A patch of beta sheet that mixes greasy side chains with charged and polar ones poses a double problem: a binder has to cover the hydrocarbon while compensating any polar group it pulls away from water. Here the patch belonged to an archaeal protein containing the ligand-binding domain of AsnC/Lrp transcription regulators, and the binder was a nanobody. All structures and outcomes below came from computed predictions of the interface, and no affinity was measured.

Target sequence: MVIGITMVKVVHGQERSVYCSIKGKDGILDVYHIFGEYDFFVVLQAEGLVKLSELMENIQETHNVVLARTILVGWDSGLQEHPAAKAQV

Starting nanobody: QVQLQESGGGLVQPGGSLRLSCAASGSSVSPLLMGWYRQDPGKGRELVALITKSGRISYAGSVKGRFTISRDNAKNTVYLEMSSLKPEDTAVYYCNALAEVEDGIFGQFWGQGTQVTVSS

Predicted complex (target, then binder):
């Protein structure tokens, strides 16, 4: 199981519509409204990286999504350095 | 800056229980996401359990039914109740938090890790 973080910018005025669309998808753990460049902070969970990638693409293709930027967190292998992920905009 | 302070690790017999705690501190931080990862010798760091600020929870399959995650948002503290511990649960357990540090800027933060050893 893997966790992903996606920040989503939506068409102005469509925030509620996009929230409902994203919240209803399988693999969405939680969705937060945020301030700044992006409108939503979306927590994703999936059984593996392939499924996570499919979910990320589905979010980017959602109607009225302008931009989605995804940052992977928290499942790296072995002795490899964890992604020192600051979620940067 | 966010600082994570872990406690509760140790040595326990198989079938035993431990409770891990981790408090997030720092200026004006309210983590959106807190959880626990563990690292086996020679393997990658894996998710154990994760809890969102709204209380949504995810567990690794290997710990479902044995481990319970909870959080106290007022204290920015996450807990892991571990029961029915097995030798396979032996690892360094890391607290993890994801928090907004400035508008639209998020940081991922790690504790120093706490050793859990399950040995007969």
């Amino acid at each position: 199981m893997v966790i992903g973080i996606t920040m989503v910018k939506v068409v102005h005025g469509q925030e509620r519509s996009v929230y409902c669309s994203i919240k209803g998808k399988d693999g969405i753990l939680d969705v937060y409204h945020i301030f700044g460049e992006y409108d939503f902070f979306v927590v994703l969970q999936a059984e593996g990286l392939v499924k996570l990638s499919e979910l990320m693409e589905n979010i980017q293709e959602t109607h009225n999504v302008v931009l989605a930027r995804t940052i992977l967190v928290g499942w790296d292998s072995g002795l490899q350095e964890h992604p020192a992920a600051k979620a940067q905009v | 800056q966010v600082q994570l302070q872990e406690s509760g690790g140790g040595l326990v017999q198989p079938g035993g229980s431990l409770r891990l705690s981790c408090a997030a501190s720092g200026s004006s931080v309210s983590p959106l996401l807190m959880g626990w990862y563990r690292q086996d010798p020679g393997k990658g760091r894996e998710l154990v359990a994760l809890i969102t600020k709204s209380g949504r929870i995810s567990y690794a399959g290997s710990v479902k039914g044995r481990f319970t995650i909870s959080r106290d948002n007022a204290k920015n503290t996450v807990y892991l109740e571990m029961s029915s511990l097995k030798p396979e649960d032996t690892a360094v357990y890391y607290c993890n938090a994801l928090a907004e540090v400035e508008d639209g800027i998020f940081g991922q933060f790690w504790g120093q890790g706490t050793q859990v050893t399950v040995s007969s």

Residues are numbered sequentially along each chain, not by an antibody scheme. The nanobody's CDR2 loop lay against target Leu29, Asp30 and Tyr32, while CDR1 and CDR3 met at target Phe41. Its framework rested on target Met1, Ile3 and Gly74. Every swap was made in the binder, on the best design so far, called the current lead.

Trial 1 put alanine in place of Ser58 in CDR2 and serine in place of Asp103 in CDR3. Ser58 had hydrogen-bonded to target Gln45, and Asp103 had grazed target Phe35. The predicted effect was positive, and this became the current lead. The pose shifted, with Ala58 lightly touching target Ile3, Leu29 and Gln45 and Ser103 still grazing Phe35. A methyl group may have suited those greasy neighbors, or shedding a charge may have helped.

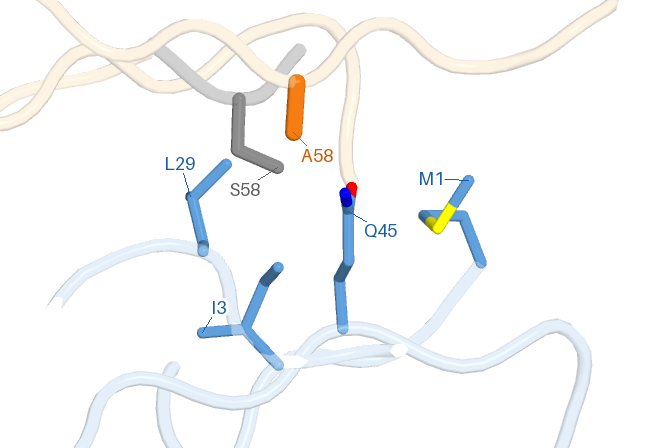
Alanine in place of Ser58 near target Met1, Ile3, Leu29 and Gln45, with the old side chain gray, the new one orange and target residues blue. Only one of the repeated predictions is pictured each time, with dashes for its possible hydrogen bonds; the text follows the consensus of the predictions, so the two can differ.

Trial 2 placed glutamate at both Arg56, which had rested on target Leu29 and Asp30, and Ser103, beside target Phe35. The predicted effect was strongly negative. No reliable pose emerged, possibly because Glu56 brought a negative charge toward Asp30.

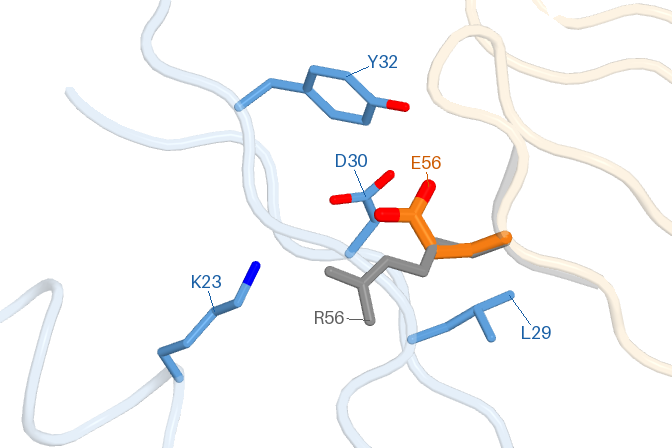
Glutamate in place of Arg56, overlaid on the earlier pose, with target Lys23, Leu29, Asp30 and Tyr32.

In trial 3, leucine stood in place of both Thr52 and Ile105. Thr52 had contacted target Leu29 and hydrogen-bonded to Asp30, whereas Ile105 had only brushed target Ala85. A large negative effect was predicted, and the complex could not be placed with confidence. Losing the threonine hydroxyl was a plausible cause, though the second swap clouded the matter.

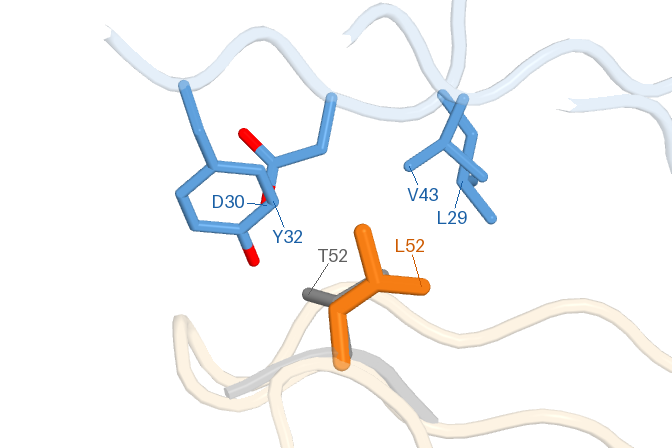
Leucine in place of Thr52, overlaid on the earlier pose, with target Leu29, Asp30, Tyr32 and Val43.

Trial 4 tested aspartate in place of Ser54, another CDR2 hydrogen-bond partner of target Asp30. Here the predicted effect was sharply negative, with no dependable pose. A donor had become a carboxylate facing another carboxylate, so repulsion was the likely reason.

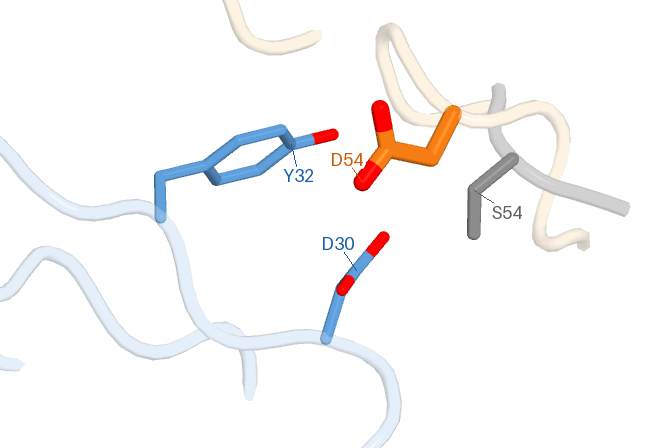
Aspartate in place of Ser54, with target Asp30 and Tyr32.

Trial 5 introduced aspartate in place of Gly104, which had skimmed target Phe35. The predicted effect was neutral, and the swap was not kept. Asp104 leaned on target Gly36 and Glu37 and bonded to the backbone of Glu37 and Tyr38. However, the pose moved and binder Leu32 left target Tyr32, so gains and losses may have cancelled.

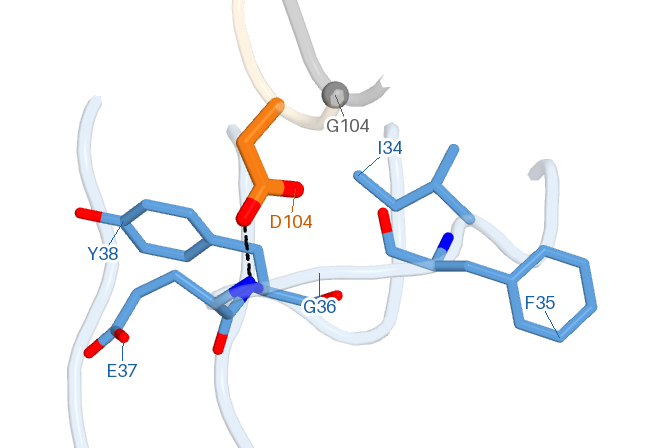
Aspartate in place of Gly104, with target Ile34, Phe35, Gly36, Glu37 and Tyr38.

Trial 6 combined glycine in place of Phe106, which had lain against target Phe41, with alanine in place of Gly107, which had no lasting contact. The pair had a negative predicted effect. In the shifted pose, Gly106 hardly reached Phe41 and Ala107 found no partner. Removing the ring probably left hydrophobic surface uncovered.

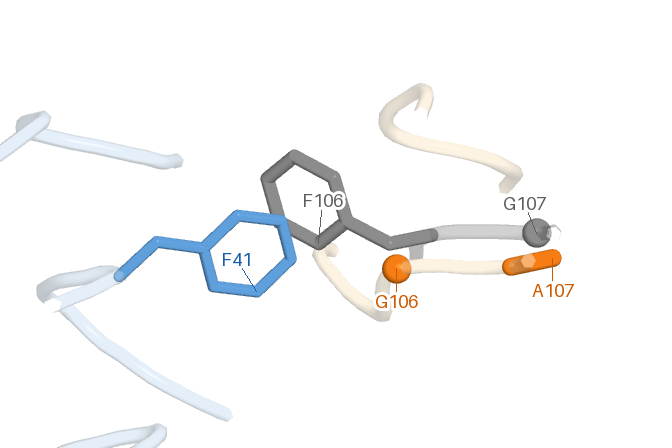
Glycine in place of Phe106 and alanine in place of Gly107 near target Phe41, with the old binder overlaid on the new pose.

Trial 7 put glycine in place of Ala99, a CDR3 residue without steady target contact. The predicted effect was positive, making this the current lead. Gly99 had no steady contact either, but the binder resettled: its Leu33 met target Phe41, and its framework Glu46 reached target Asp76 and Ser77, while contacts with target Ile3 and Ile5 were lost. Extra backbone freedom may have allowed the move, though local contacts did not explain the gain.

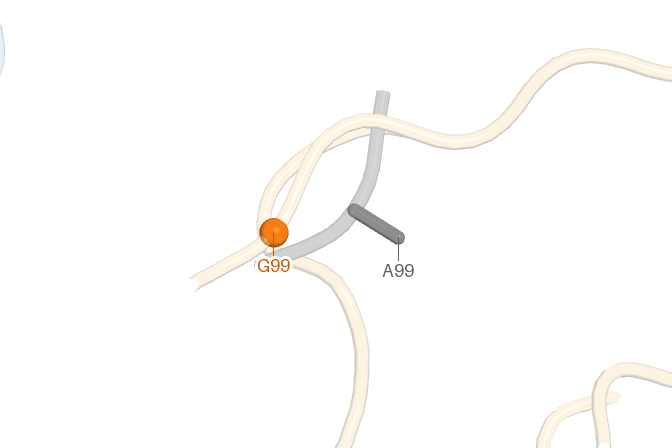
Glycine in place of Ala99, with no target residue close enough to draw.

Trial 8 used valine in place of Thr52 and histidine in place of Arg56. Both old residues had touched target Leu29, and Thr52 had also bonded to Asp30. The predicted effect was heavily negative, leaving no credible pose. Valine is nearly threonine's shape without the hydroxyl, which again suggested that the hydrogen bond mattered, although His56 could have shared the blame.

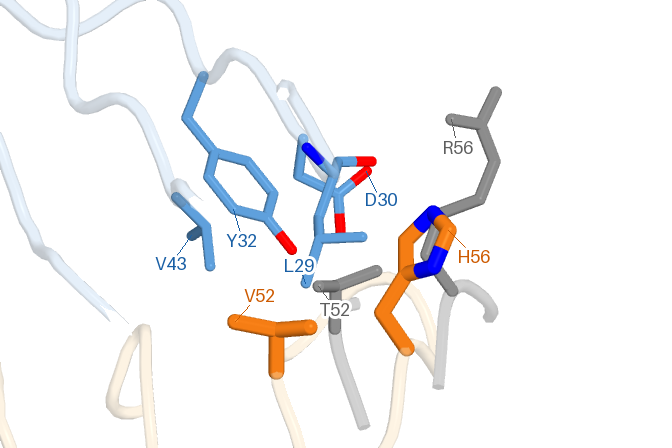
Valine in place of Thr52 and histidine in place of Arg56, with target Leu29, Asp30, Tyr32 and Val43.

For trial 9, valine went in place of Ser103, beside target Phe35, and tyrosine in place of Phe106, which now nestled among target Met7, Ile34 and Phe41. The prediction showed a negative effect. The pose shifted, Val103 lost touch with the target, and Tyr106 retained only Ile34. The added hydroxyl may have fitted poorly among nonpolar side chains.

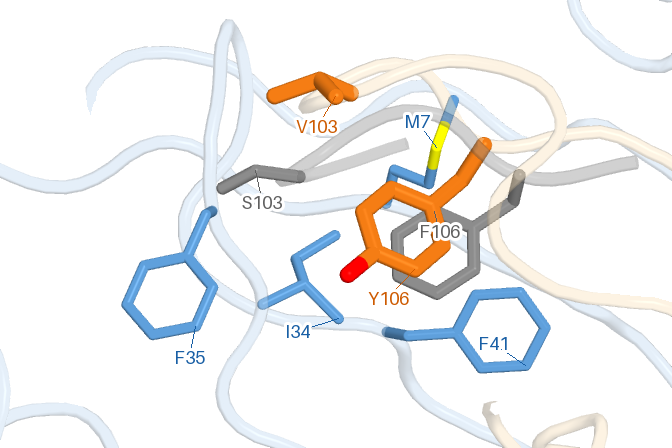
Tyrosine in place of Phe106 and valine in place of Ser103, with target Met7, Ile34, Phe35 and Phe41.

Trial 10 applied glutamate in place of Arg56 and Ser103 to the current lead, where they bordered target Leu29 and Phe35 respectively. The predicted effect was severely negative. Once more no trustworthy pose appeared, consistent with added acid being unwelcome near target Asp30.

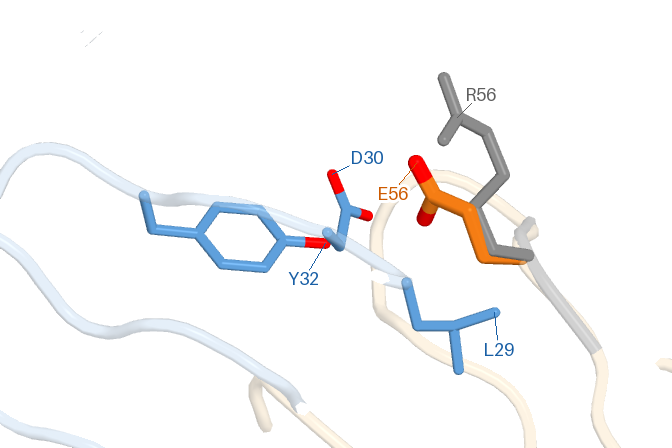
Glutamate in place of Arg56, overlaid on the earlier pose, with target Leu29, Asp30 and Tyr32.

Trial 11 brought leucine in place of Ile57, which had brushed target Leu29, and tryptophan in place of Gly104, now bonded backbone to backbone with target Phe35. Together they had a large negative predicted effect. Leu57 still brushed Leu29, while Trp104 lay on target Gly36, Glu37 and Tyr38 without the backbone bond. Binder Glu46 also lost its partners. Since aspartate had been tolerated at 104, the ring's bulk may have been what displaced the binder.

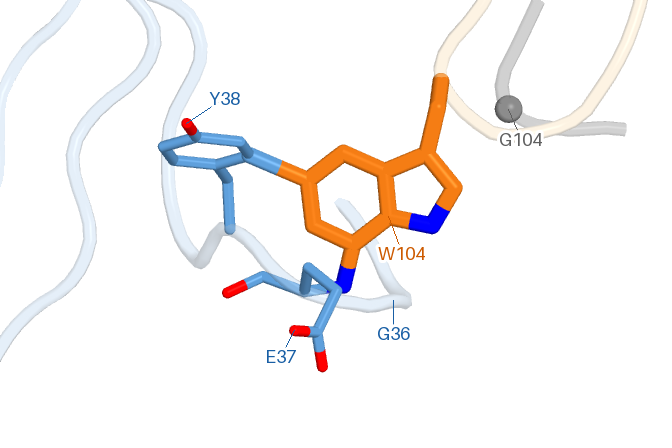
Tryptophan in place of Gly104 near target Gly36, Glu37 and Tyr38, with the old binder overlaid on the new pose.

Trial 12 set arginine in place of Leu33 in CDR1 and tyrosine in place of Leu98 in CDR3. Both leucines had covered target Phe41, and Leu33 also Ile5 and Val43. The predicted effect was deeply negative, and no convincing pose remained. A charge and a larger ring were probably hard to accommodate on this greasy patch.

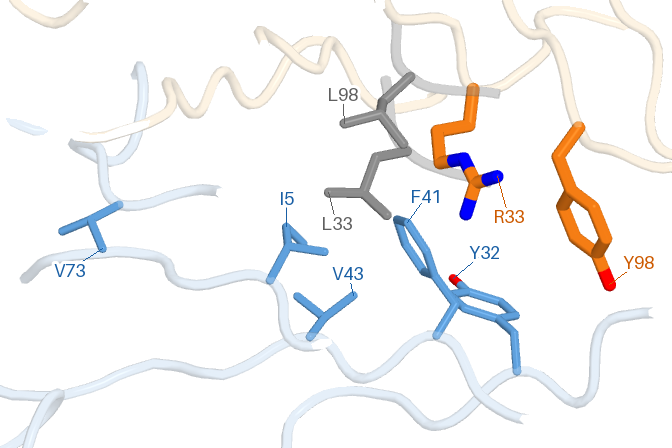
Arginine in place of Leu33 and tyrosine in place of Leu98, with target Ile5, Tyr32, Phe41, Val43 and Val73.

Trial 13 examined glutamate in place of Ser103 alone, at the edge of target Phe35. Its predicted effect was negative. Glu103 pressed more fully on Phe35, but the pose shifted and binder Glu46 left target Asp76 and Ser77. Because this was milder than trial 10, Glu56 had probably added much of the damage there.

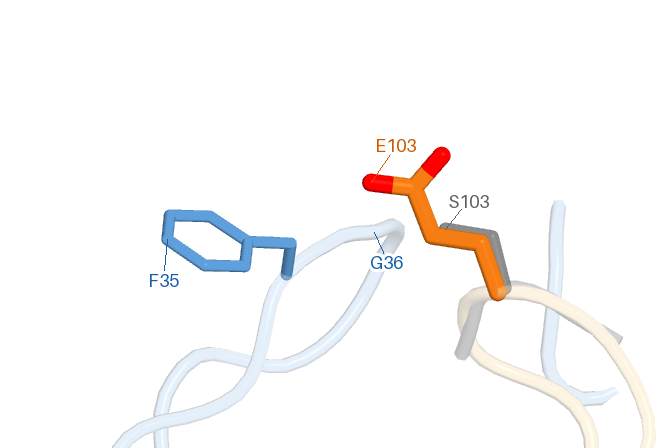
Glutamate in place of Ser103 near target Phe35 and Gly36, with the old binder overlaid on the new pose.

Trial 14 paired glycine in place of Leu32, which had lain against target Tyr32 and Phe41, with valine in place of Ser103, next to target Phe35. The effect was predicted to be strongly negative. Val103 settled on Phe35, but Gly32 offered only a backbone bond to target Tyr32. Uncovering two aromatic rings was the likelier cost.

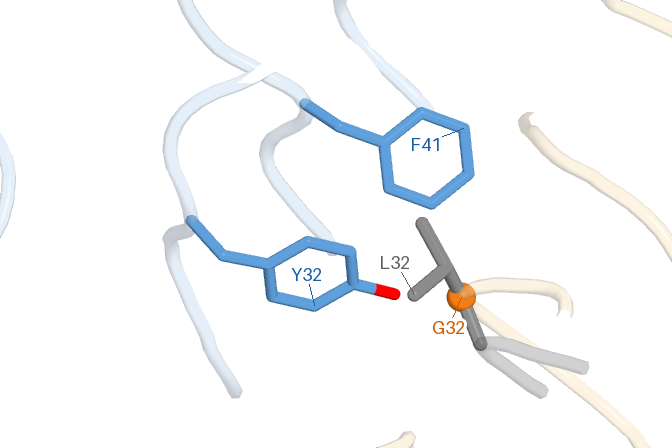
Glycine in place of binder Leu32, with target Tyr32 and Phe41.

In trial 15, alanine went in place of Ser54 and glutamate in place of Ser103. Ser54 had bonded to target Asp30 and, through its backbone, to Tyr32, while Ser103 had grazed target Phe35. A large negative effect was predicted. The pose shifted, Glu103 only grazed Phe35, and Ala54 held Tyr32 but not Asp30. That missing bond plausibly explained why this fared worse than Glu103 alone.

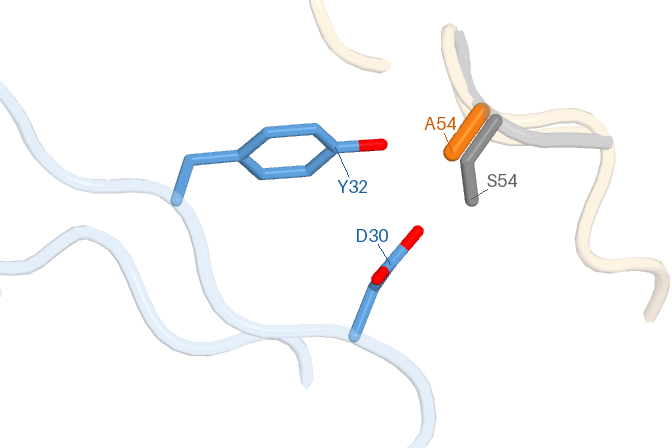
Alanine in place of Ser54, with target Asp30 and Tyr32.

Trial 16 tried glycine in place of Ser54, the partner of target Asp30 and Tyr32, and serine in place of Ala58, which had lightly touched target Met1, Ile3 and Gln45. The predicted effect was sharply negative. In a shifted pose, Ser58 regained its bond to Gln45, while Gly54 kept only the backbone bond to Tyr32. The restored bond apparently could not offset the loss at Asp30.

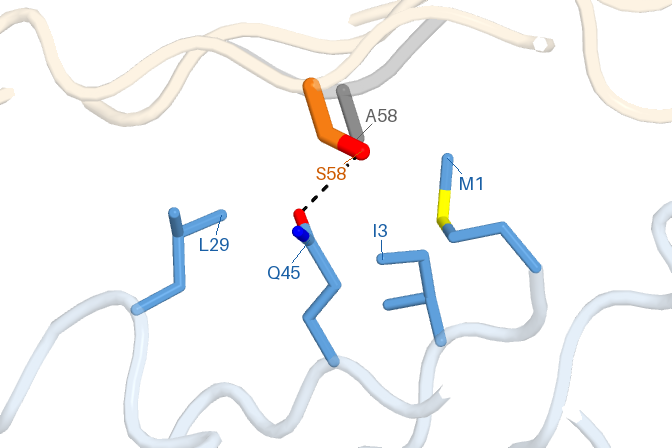
Serine in place of Ala58, with target Met1, Ile3, Leu29 and Gln45.

Trial 17 put arginine in place of Ser54, still bonded to target Asp30 and Tyr32, and isoleucine in place of Leu98, on target Phe41. The predicted effect was strongly positive, and the variant became the current lead. Arg54 formed a salt bridge with Asp30, lay along Tyr32, kept the backbone bond to it and added a bond to the backbone of target Val31. Ile98 covered target Ile5 and Val73 as well as Phe41, and binder Thr52 gained a bond to Tyr32. Charge pairing and fuller hydrophobic coverage could both have contributed, since neither swap was tested alone.

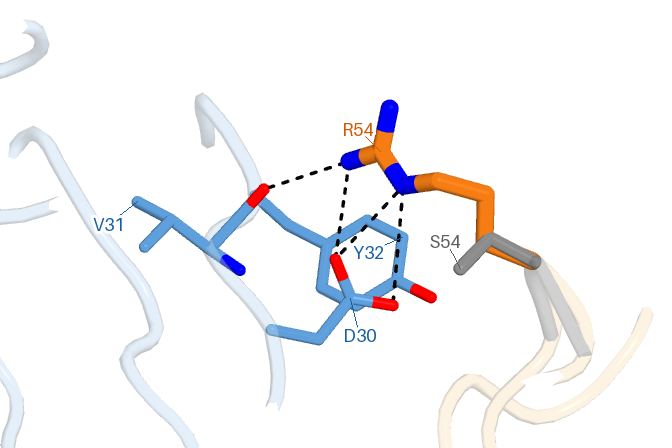
Arginine in place of Ser54, with target Asp30, Val31 and Tyr32.

Trial 18 introduced glutamate in place of Leu33, which had covered target Ile5, Phe41 and Val43, and valine in place of Lys53, which had rested on target Tyr32 and bonded to it through the backbone. The predicted effect was heavily negative. The binder adopted a different pose, with Glu33 bonded to Tyr32 but close to the like charge of Asp30, and Val53 making only glancing contacts. As with arginine, a charge at 33 seemed ill suited to the hydrophobic patch.

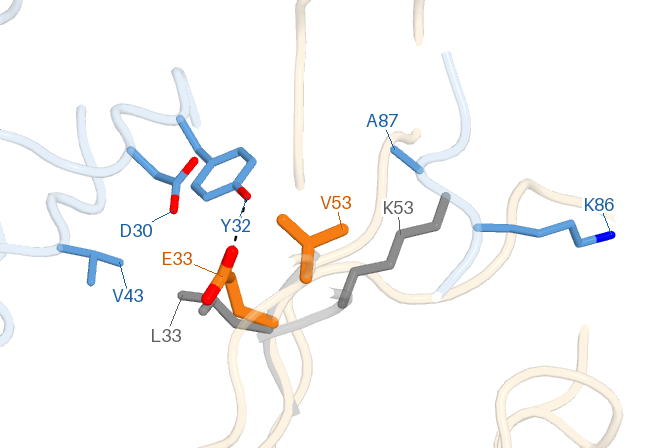
Glutamate in place of Leu33 and valine in place of Lys53 near target Asp30, Tyr32, Val43, Lys86 and Ala87, with the old binder overlaid on the new pose.

The best design overall came from trial 17 and carried Arg54, Ala58, Ile98, Gly99 and Ser103. Its interface was modelled with confidence and predicted to be far better than that of the starting nanobody.

Final nanobody: QVQLQESGGGLVQPGGSLRLSCAASGSSVSPLLMGWYRQDPGKGRELVALITKRGRIAYAGSVKGRFTISRDNAKNTVYLEMSSLKPEDTAVYYCNAIGEVESGIFGQFWGQGTQVTVSS

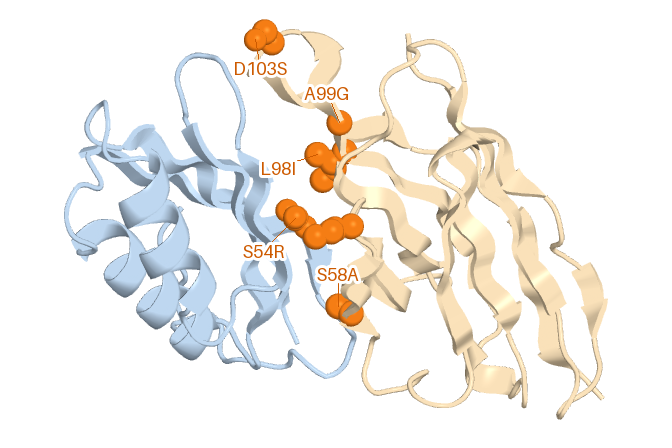
The whole final complex, with the target pale blue, the binder pale orange and side chains that differ from the start as orange spheres.

For this target, the predictions favored nonpolar side chains at binder positions 32, 33, 98 and 106, gathered around target Phe41 and reaching Ile5, Met7, Ile34, Val43 and Val73. Beside that patch, they favored hydrogen-bond donors and positive charge around target Asp30 and Tyr32, supplied by Thr52, Arg54 and Arg56. Small residues were preferred at binder positions 58, 99 and 103, and Gly104 sufficed for a backbone bond to target Phe35. Framework Tyr37, Glu46 and Leu47 held the target stretch from Val73 to Ser77. Although many swaps were tested only in pairs, the predictions argued against placing acids near target Asp30, removing its hydrogen-bond partners, putting charges or hydroxyl-bearing rings on the greasy patch, or trimming the side chains that covered it.